The target was an Apea-like HEPN domain-containing protein from an unclassified Pseudomonas.

Target sequence: MKFLYIVGLTDLHISSTIETPIKIASNIFITNNKELITLLIPKNKIPLIGLLEYEFLTSGIPVIFHTGECLIEEASHIEVINFLRSSHSILFSLWMTRDCSVNCDTGYAIGLDNEALHSNSLNLDYSFSNGKNSLLTIDLSELESACALADVTFKGLKEQNTPSHTTLQKKTGRINISTYHLQMARSANDLAIKVSTYCSFFESLFSTTTTELSHQLSERIAFFLTNTPHERLDIFKKTKKAYGIRSKAVHGDIIQEKDLKDLVATSQHCDSIARKIYYNLLTSKETHKLFEGTNETIDNHMRNLIFGITSAVGDQIPK

Starting binder: MLKIEEFKEGLKENPDALRYFEDNYGDEFEEVIKADDDETLRQFIKRVPMRILREVFKDYARR

Structure prediction before any mutation:
């Protein structure tokens, strides 16, 4: 049985038409070409999918698609989920280059030679660092860069044992735990929760103790990311502010409206720092090996950074 | 095609969808309502998740 797997992307605009679909993974492609998408979805499938859904998918939004065969219809339920997980890598790849709220919408498995239809969605709803939805506009060059990065992102997420069904406790490693916290932080709509969850991401990677976390982690992150003393101090102050907000959120303290601008700025800082850390974690073998190490390995590396024996990763971080 | 009048009617019948647009799009949503025309709506709904569009355009979705 032949199936089309297709999902639309929200909050993404590509400034020109993709004439030839761009590969993001094995047999998975992205396009915004209305004419091509209309050929992918035969008009006799409109009653099956629904008119609203058809018009949405053919509206000129970017779509990710895959054509495949199933031996039995029931396999397409699992394959639409696997398709969506593979497609998720482009969302992280886009975020690793720019702040964004790009999401996969409902994914469909459409029977091409029968009347089968299955749908599912990722349980992820990413927001911009300010907690809102915001349209990301990119050109073809930026899209091609994100697609090239998507393969690295997919392998990195899979190797960190980022599960559909597996508990984090069984395979506790800093990288796996941090990936979950990062996904949760990006999905949080409430800015206090968002900042607090970014702090959990930082702790999962940089903490080797259970005490003095605010000061220690703000210092470690500052030295890890840049060699420039002024930038270190700025990162330290802003990160320490994020921990202050986390402390208020954990204790149920009320955050006043007059503090909302400060909360937005702090969330933007956390997102920017998390992007720099996570990019290096997935693209640098040295960084990856460091955070797979023991607490002693991490303590020694952070001591060497502080005493100037080892350089920061700042020269490796994209702008 | 989808009309601004249908959108406004669907919002009256779906306060959860109205809150969704206010919370996630803010001023952009208000500008769509203020513009009161089908083309501005058509561009805006490209950004909206299908789960929300189906609730706002129930009669259209059932065709």
């Amino acid at each position: 049985m032949k199936f089309l797997y297709i999902v639309g992307l929200t909050d993404l605009h590509i400034s020109s038409t993709i004439e030839t679909p761009i590969k993001i993974a094995s047999n998975i492609f992205i396009t915004n070409n209305k004419e091509l998408i209309t050929l992918l979805i035969p008009k006799n499938k409109i009653p099956l999918i629904g008119l609203l859904e058809y018009e949405f998918l053919t509206s000129g939004i970017p779509v990710i698609f895959h054509t495949g065969e199933c031996l039995i219809e029931e396999a397409s339920h699992i394959e639409v989920i696997n398709f969506l997980r593979s497609s998720h890598s482009i969302l992280f790849s886009l975020w690793m280059t720019r702040d964004c709220s790009v999401n996969c919408d409902t994914g469909y498995a459409i029977g091409l030679d029968n009347e089968a239809l299955h749908s599912n969605s990722l349980n992820l709803d990413y927001s911009f660092s300010n907690g809102k939805n915001s349209l990301l506009t990119i050109d073809l060059s930026e899209l091609e860069s994100a697609c090239a990065l998507a393969d690295v992102t997919f392998k990195g997420l899979k190797e960190q044992n980022t599960p559909s069904h597996t508990t984090l406790q069984k395979k506790t490693g800093r990288i796996n735990i941090s990936t979950y916290h990062l996904q949760m932080a990006r999905s949080a709509n409430d800015l206090a929760i968002k900042v607090s969850t970014y702090c959990s991401f930082f702790e999962s990677l940089f903490s080797t103790t259970t005490t003095e976390l605010s000061h220690q982690l703000s210092e470690r992150i500052a030295f890890f990311l840049t060699n420039t003393p002024h930038e270190r101090l700025d990162i330290f102050k802003k990160t320490k502010k994020a921990y202050g907000i986390r402390s208020k959120a954990v204790h149920g303290d009320i955050i006043q409206e007059k503090d909302l601008k400060d909360l937005v700025a702090t969330s933007q800082h956390c997102d920017s720092i998390a992007r720099k850390i996570y990019y290096n974690l997935l693209t640098s073998k040295e960084t990856h090996k460091l955070f797979e190490g023991t607490n002693e390995t991490i303590d020694n590396h952070m001591r060497n950074l502080i005493f100037g024996i080892t350089s920061a990763v700042g020269d490796q971080i994209p702008k | 095609m989808l009309k601004i009048e249908e959108f406004k009617e669907g919002l009256k019948e779906n306060p959860d969808a109205l809150r969704y647009f206010e919370d996630n799009y803010g001023d952009e949503f208000e500008e769509v309502i203020k513009a009161d025309d089908d083309e501005t709506l058509r561009q805006f709904i490209k950004r909206v998740p299908m789960r929300i569009l189906r609730e706002v355009f129930k009669d259209y979705a059932r065709r």

All structures and outcomes here were computed rather than measured, so every effect on binding is a prediction.

## Mutant 1: I45→V

Binder I45, in helix 4, only grazed target F56. With valine, predicted binding was improved, and this mutant became the template, the best design so far and the base for further mutations. V45 also only grazed F56, so the contacts did not explain the gain.

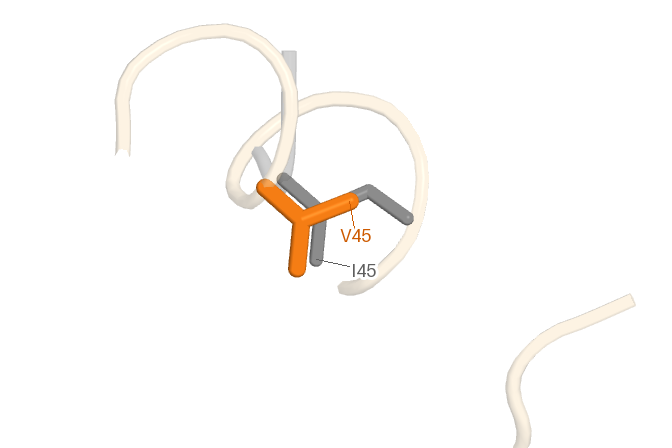
I45→V, with the old side chain gray and the new one orange; target residues, blue in close-ups, are too distant to appear. Each close-up shows one of several predicted models, with close polar atoms joined by dashes; the text counts only contacts that most of the models share.

## Mutant 2: L53→R

L53, in binder helix 5, rested against target F56. The mutant scored far below the template and was dropped. Arginine still reached F56 and added a salt bridge to target D105, but placing a charge beside an aromatic ring in this hydrophobic patch probably cost more than the bridge repaid.

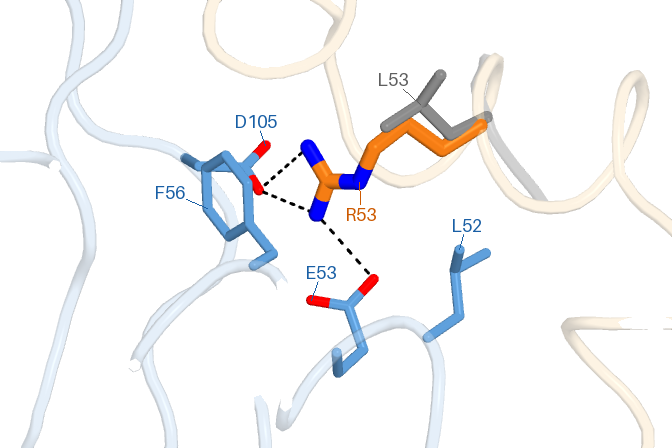
L53→R with target L52, E53, F56 and D105.

## Mutant 3: Y60→R

Y60, in the binder's C-terminal loop, lay against target L51, L52 and E55 and hydrogen-bonded to E55. Arginine was predicted to weaken binding, so tyrosine stayed. R60 merely brushed L52, suggesting that a flexible, charged chain could not cover this target helix as the ring had.

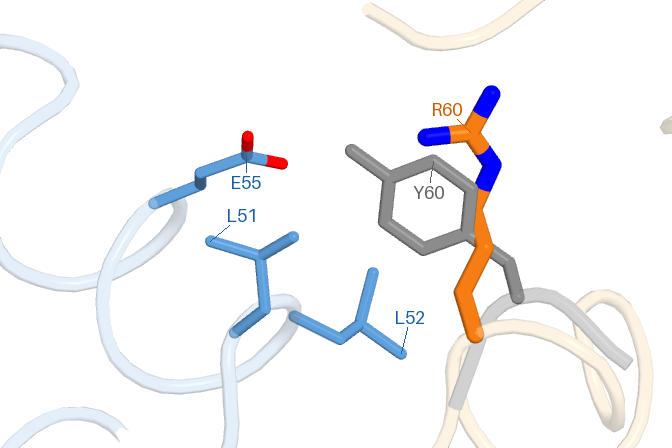
Y60→R with target L51, L52 and E55.

## Mutant 4: K46→N

From binder helix 4, K46 touched target S59 and I61 and hydrogen-bonded to the S59 backbone. The mutant came out behind in the prediction and was set aside. Asparagine hydrogen-bonded to S59 and touched I61, but lost the packing against S59, perhaps because it was too short.

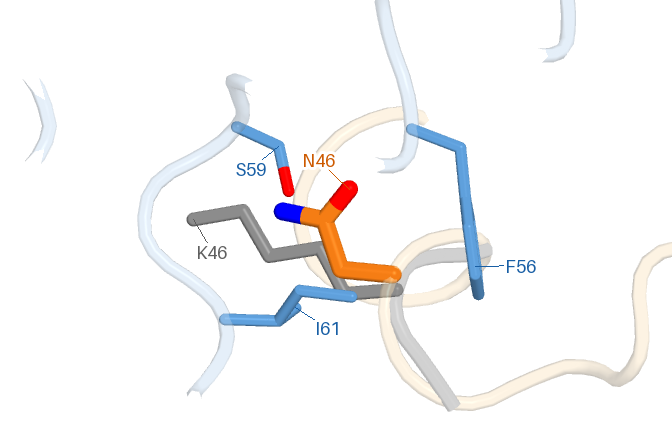
K46→N beside target F56, S59 and I61.

## Mutant 5: P49→Q

Binder P49, in the loop before helix 5, had only glancing contact with target D105. By the model, the mutant was far less likely to bind, and proline was retained. No reliable binding arrangement emerged. Proline restricts the backbone, so it may have held the neighbouring helices in position.

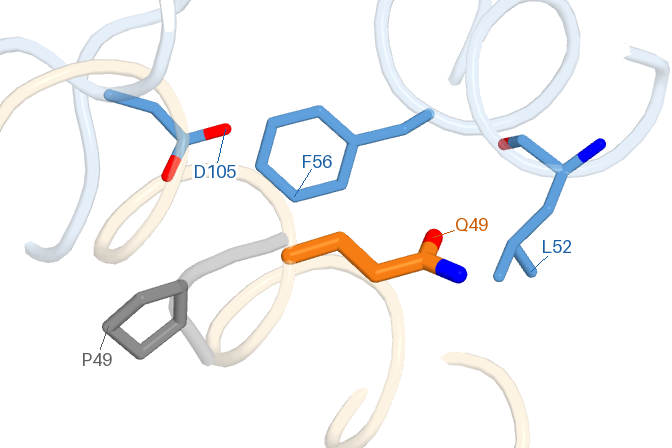
P49→Q overlaid on the template's pose, with target L52, F56 and D105.

## Mutant 6: R47→K

R47, in binder helix 4, formed a salt bridge with target D11 and leaned on target L135. Predicted binding was greatly reduced, and the template stood. The mutant could not be placed on the target with confidence. Since lysine kept the charge, arginine's reach or its flat guanidinium group, which can donate several hydrogen bonds, probably mattered.

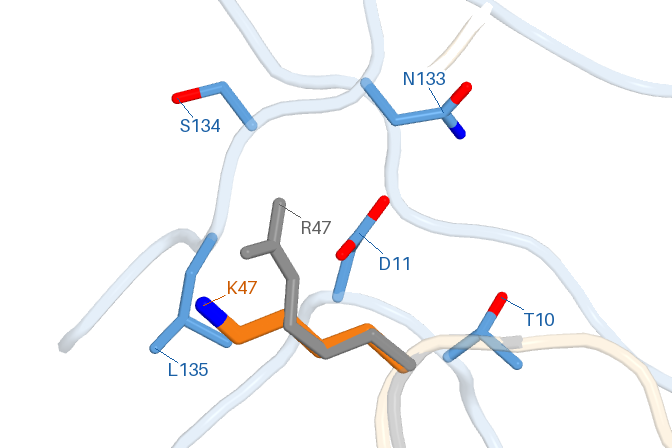
R47→K overlaid on the template's pose, with target T10, D11, N133, S134 and L135.

## Mutant 7: N24→R

In the template, N24 of binder helix 2 shared a backbone-to-backbone hydrogen bond with target N133 and also hydrogen-bonded to target N189. The mutant came out ahead in the prediction and became the new template.

R24 kept those bonds. On the target, it added a salt bridge to D125, hydrogen bonds to N133 and the D125 backbone, and packing against S127 and N133. Binder Y20 also gained packing and a hydrogen bond with D125, and binder Y25 a hydrogen bond to N133. The long, positive side chain likely tied this polar surface to helix 2.

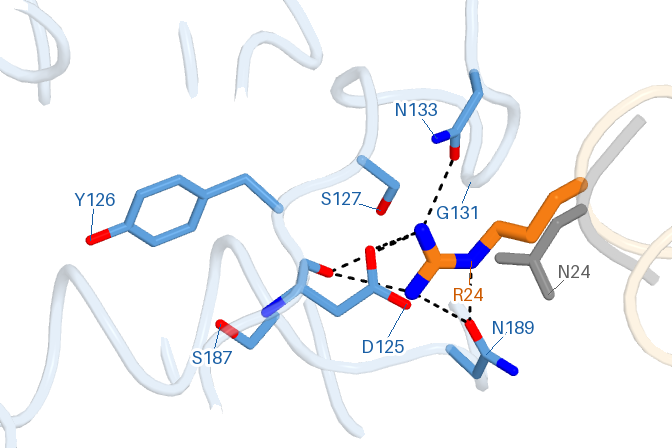
N24→R among target D125, Y126, S127, N133 and N189.

## Mutant 8: D59→G

D59, in the binder's C-terminal loop, had no lasting contact with the target. Predicted binding was essentially unchanged, and the mutation was not kept. Glycine made no lasting contact either, so this side chain seemed to contribute little.

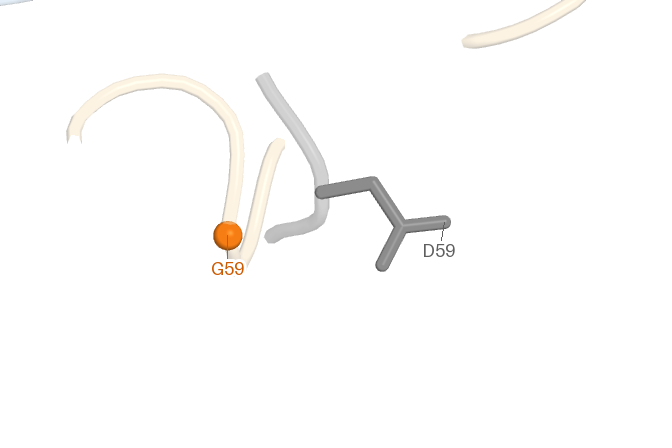
D59→G, with no target residue near enough to show.

## Mutant 9: Y60→F

This mutation removed the hydroxyl from the binder's loop tyrosine, which touched target L51, L52 and E55 and hydrogen-bonded to E55. The mutant scored below the template and was discarded. F60 held no persistent contact. Binder K46 also lost its hydrogen bond to target S59 and its contact with I61, while binder L53 came off target F56. The hydroxyl may have anchored the ring and steadied the wider interface.

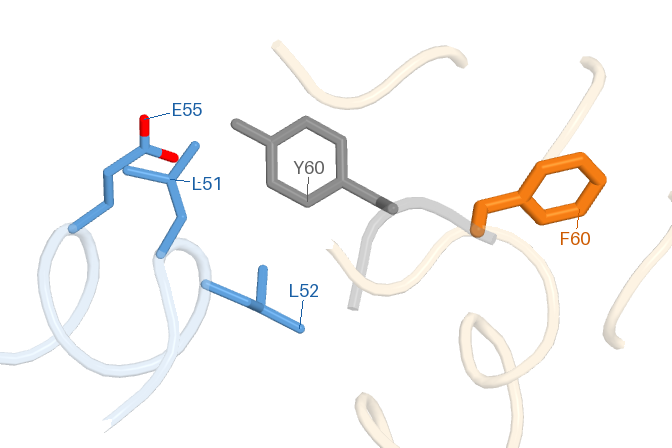
Y60→F with target L51, L52 and E55.

## Mutant 10: L53→D

Aspartate replaced the binder's helix 5 leucine that contacted target F56. The mutation was predicted to weaken binding sharply, so leucine remained. The model found no dependable pose. With both charges faring badly here, the position probably needed a nonpolar side chain.

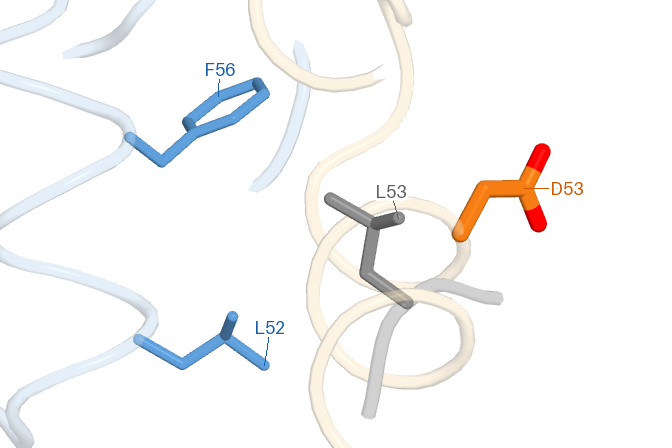
L53→D overlaid on the template's pose, with target L52 and F56.

## Mutant 11: Y25→F

Y25, in binder helix 2, lay against target N133 and hydrogen-bonded to it. The mutant was more likely to bind, by the model, and took over as the template. F25 kept the packing without the hydrogen bond, and binder R47 gained packing against target D11. The hydroxyl's bond may not have repaid the cost of shedding water.

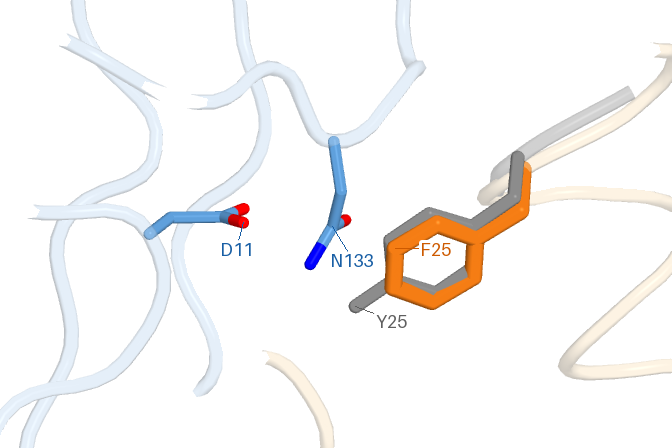
Y25→F near target D11 and N133.

## Mutant 12: M50→I

M50, in binder helix 5, nestled among target L52, E53, F56 and T106, with a backbone hydrogen bond to target D105. The mutant scored about level with the template, which was retained. Isoleucine preserved these contacts and added packing against D105, while binder R54 reached target L52. Either hydrophobic side chain apparently filled the site, and the extra contacts brought no evident benefit.

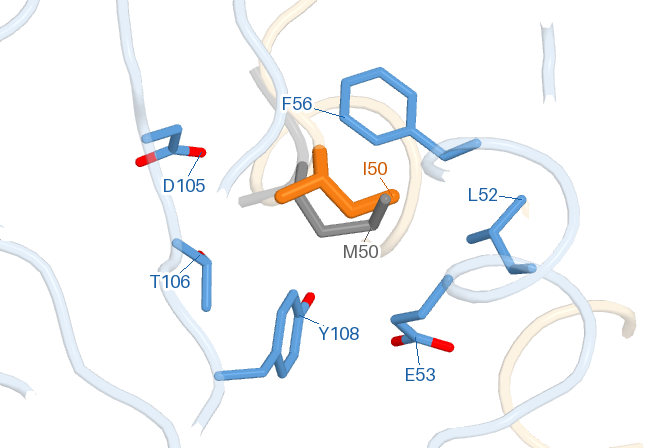
M50→I among target L52, E53, F56, D105, T106 and Y108.

## Mutant 13: F57→H

Binder F57, in the loop after helix 5, skimmed target L52. Predicted binding was reduced, and phenylalanine stayed. Histidine made fuller contact with L52, but binder M50 lost its backbone hydrogen bond to target D105, and binder Y60 its packing against target E55. The smaller, more polar ring may have unsettled its neighbours.

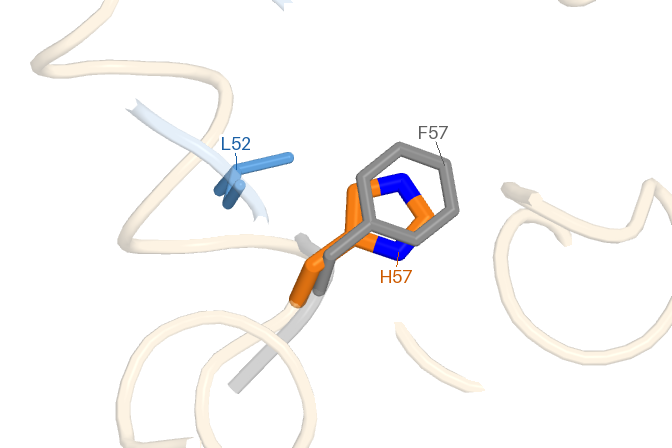
F57→H beside target L52.

## Mutant 14: K46→R

Arginine replaced the binder's helix 4 lysine, which touched target S59 and I61 and bonded to the S59 backbone. The mutant came out about even in the prediction and was not adopted. R46 packed against both residues and hydrogen-bonded to the backbone of target G60 instead. Unlike asparagine, either long, basic side chain seemed to suit this loop.

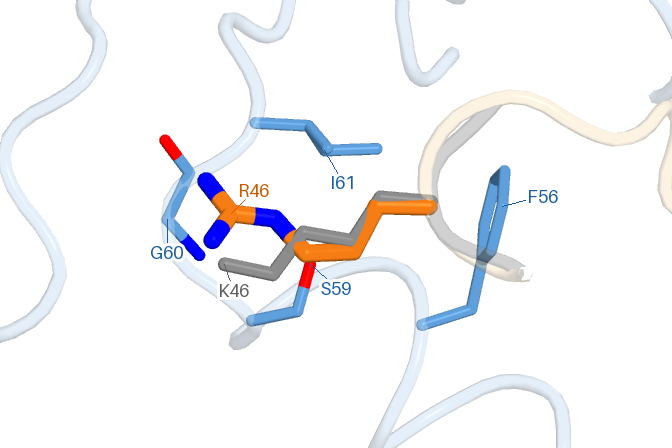
K46→R with target F56, S59, G60 and I61.

## Mutant 15: R54→K

R54, in binder helix 5, formed a salt bridge with target E53. By the model, the mutant was about as likely to bind, so the template stood. Lysine kept the bridge and also lay against E53. In contrast to binder position 47, a positive charge from either residue appeared sufficient.

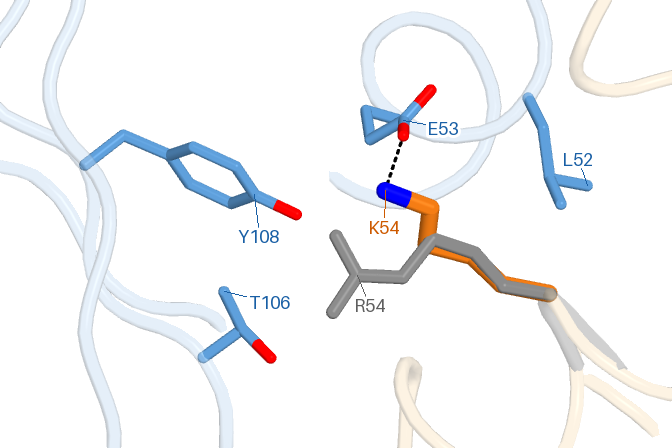
R54→K with target L52, E53, T106 and Y108.

## Mutant 16: V48→I

V48, in the binder loop after helix 4, lightly touched target T10 and F56. Predicted binding was practically unchanged, and valine remained. Isoleucine touched them just as lightly, so its extra carbon probably found little to engage.

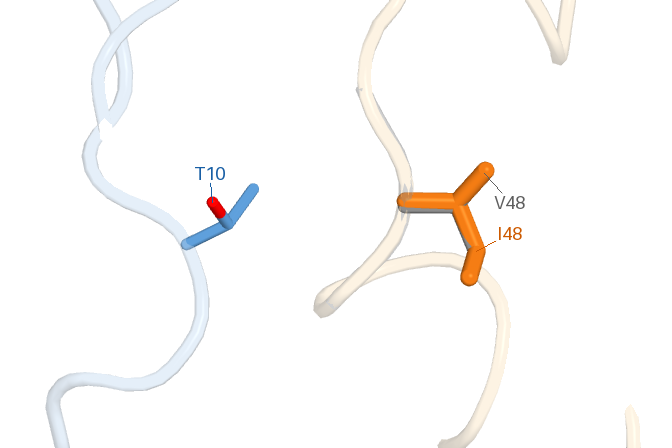
V48→I near target T10.

## What the target wants from a binder

The best design carried N24→R/Y25→F/I45→V. It came out far ahead of the starting binder in the prediction, with a confidently modelled interface.

Final binder: MLKIEEFKEGLKENPDALRYFEDRFGDEFEEVIKADDDETLRQFVKRVPMRILREVFKDYARR

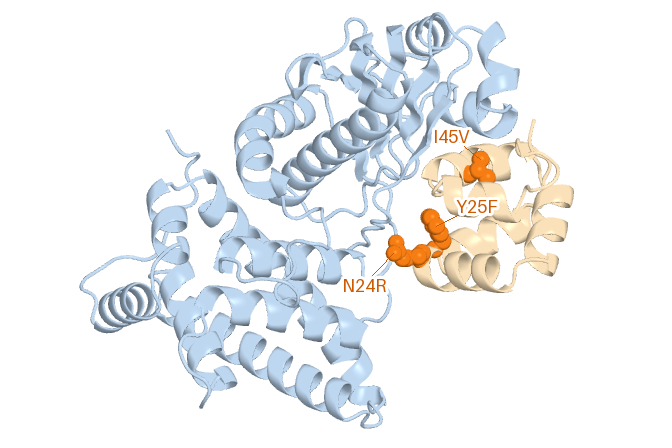
The final complex, with the target pale blue, the binder pale orange and the side chains that differ from the start as orange spheres.

Against the target helix bearing L51, L52 and F56, the predictions favored hydrophobic cover: methionine or isoleucine at binder position 50, leucine at 53, and tyrosine at 60, which also hydrogen-bonded to target E55.

Around that patch, they favored long, basic binder residues: arginine at 24 for target D125 and N133, arginine specifically at 47 for target D11, and lysine or arginine at 46 and 54 for the target's S59 loop and E53, respectively. Phenylalanine was preferred to tyrosine at binder position 25, and valine to isoleucine at 45, the latter for no clear reason.

The binder changes to avoid, by the model, were a charge at 53, asparagine at 46, lysine at 47, glutamine for the proline at 49, histidine at 57, and arginine or phenylalanine at 60.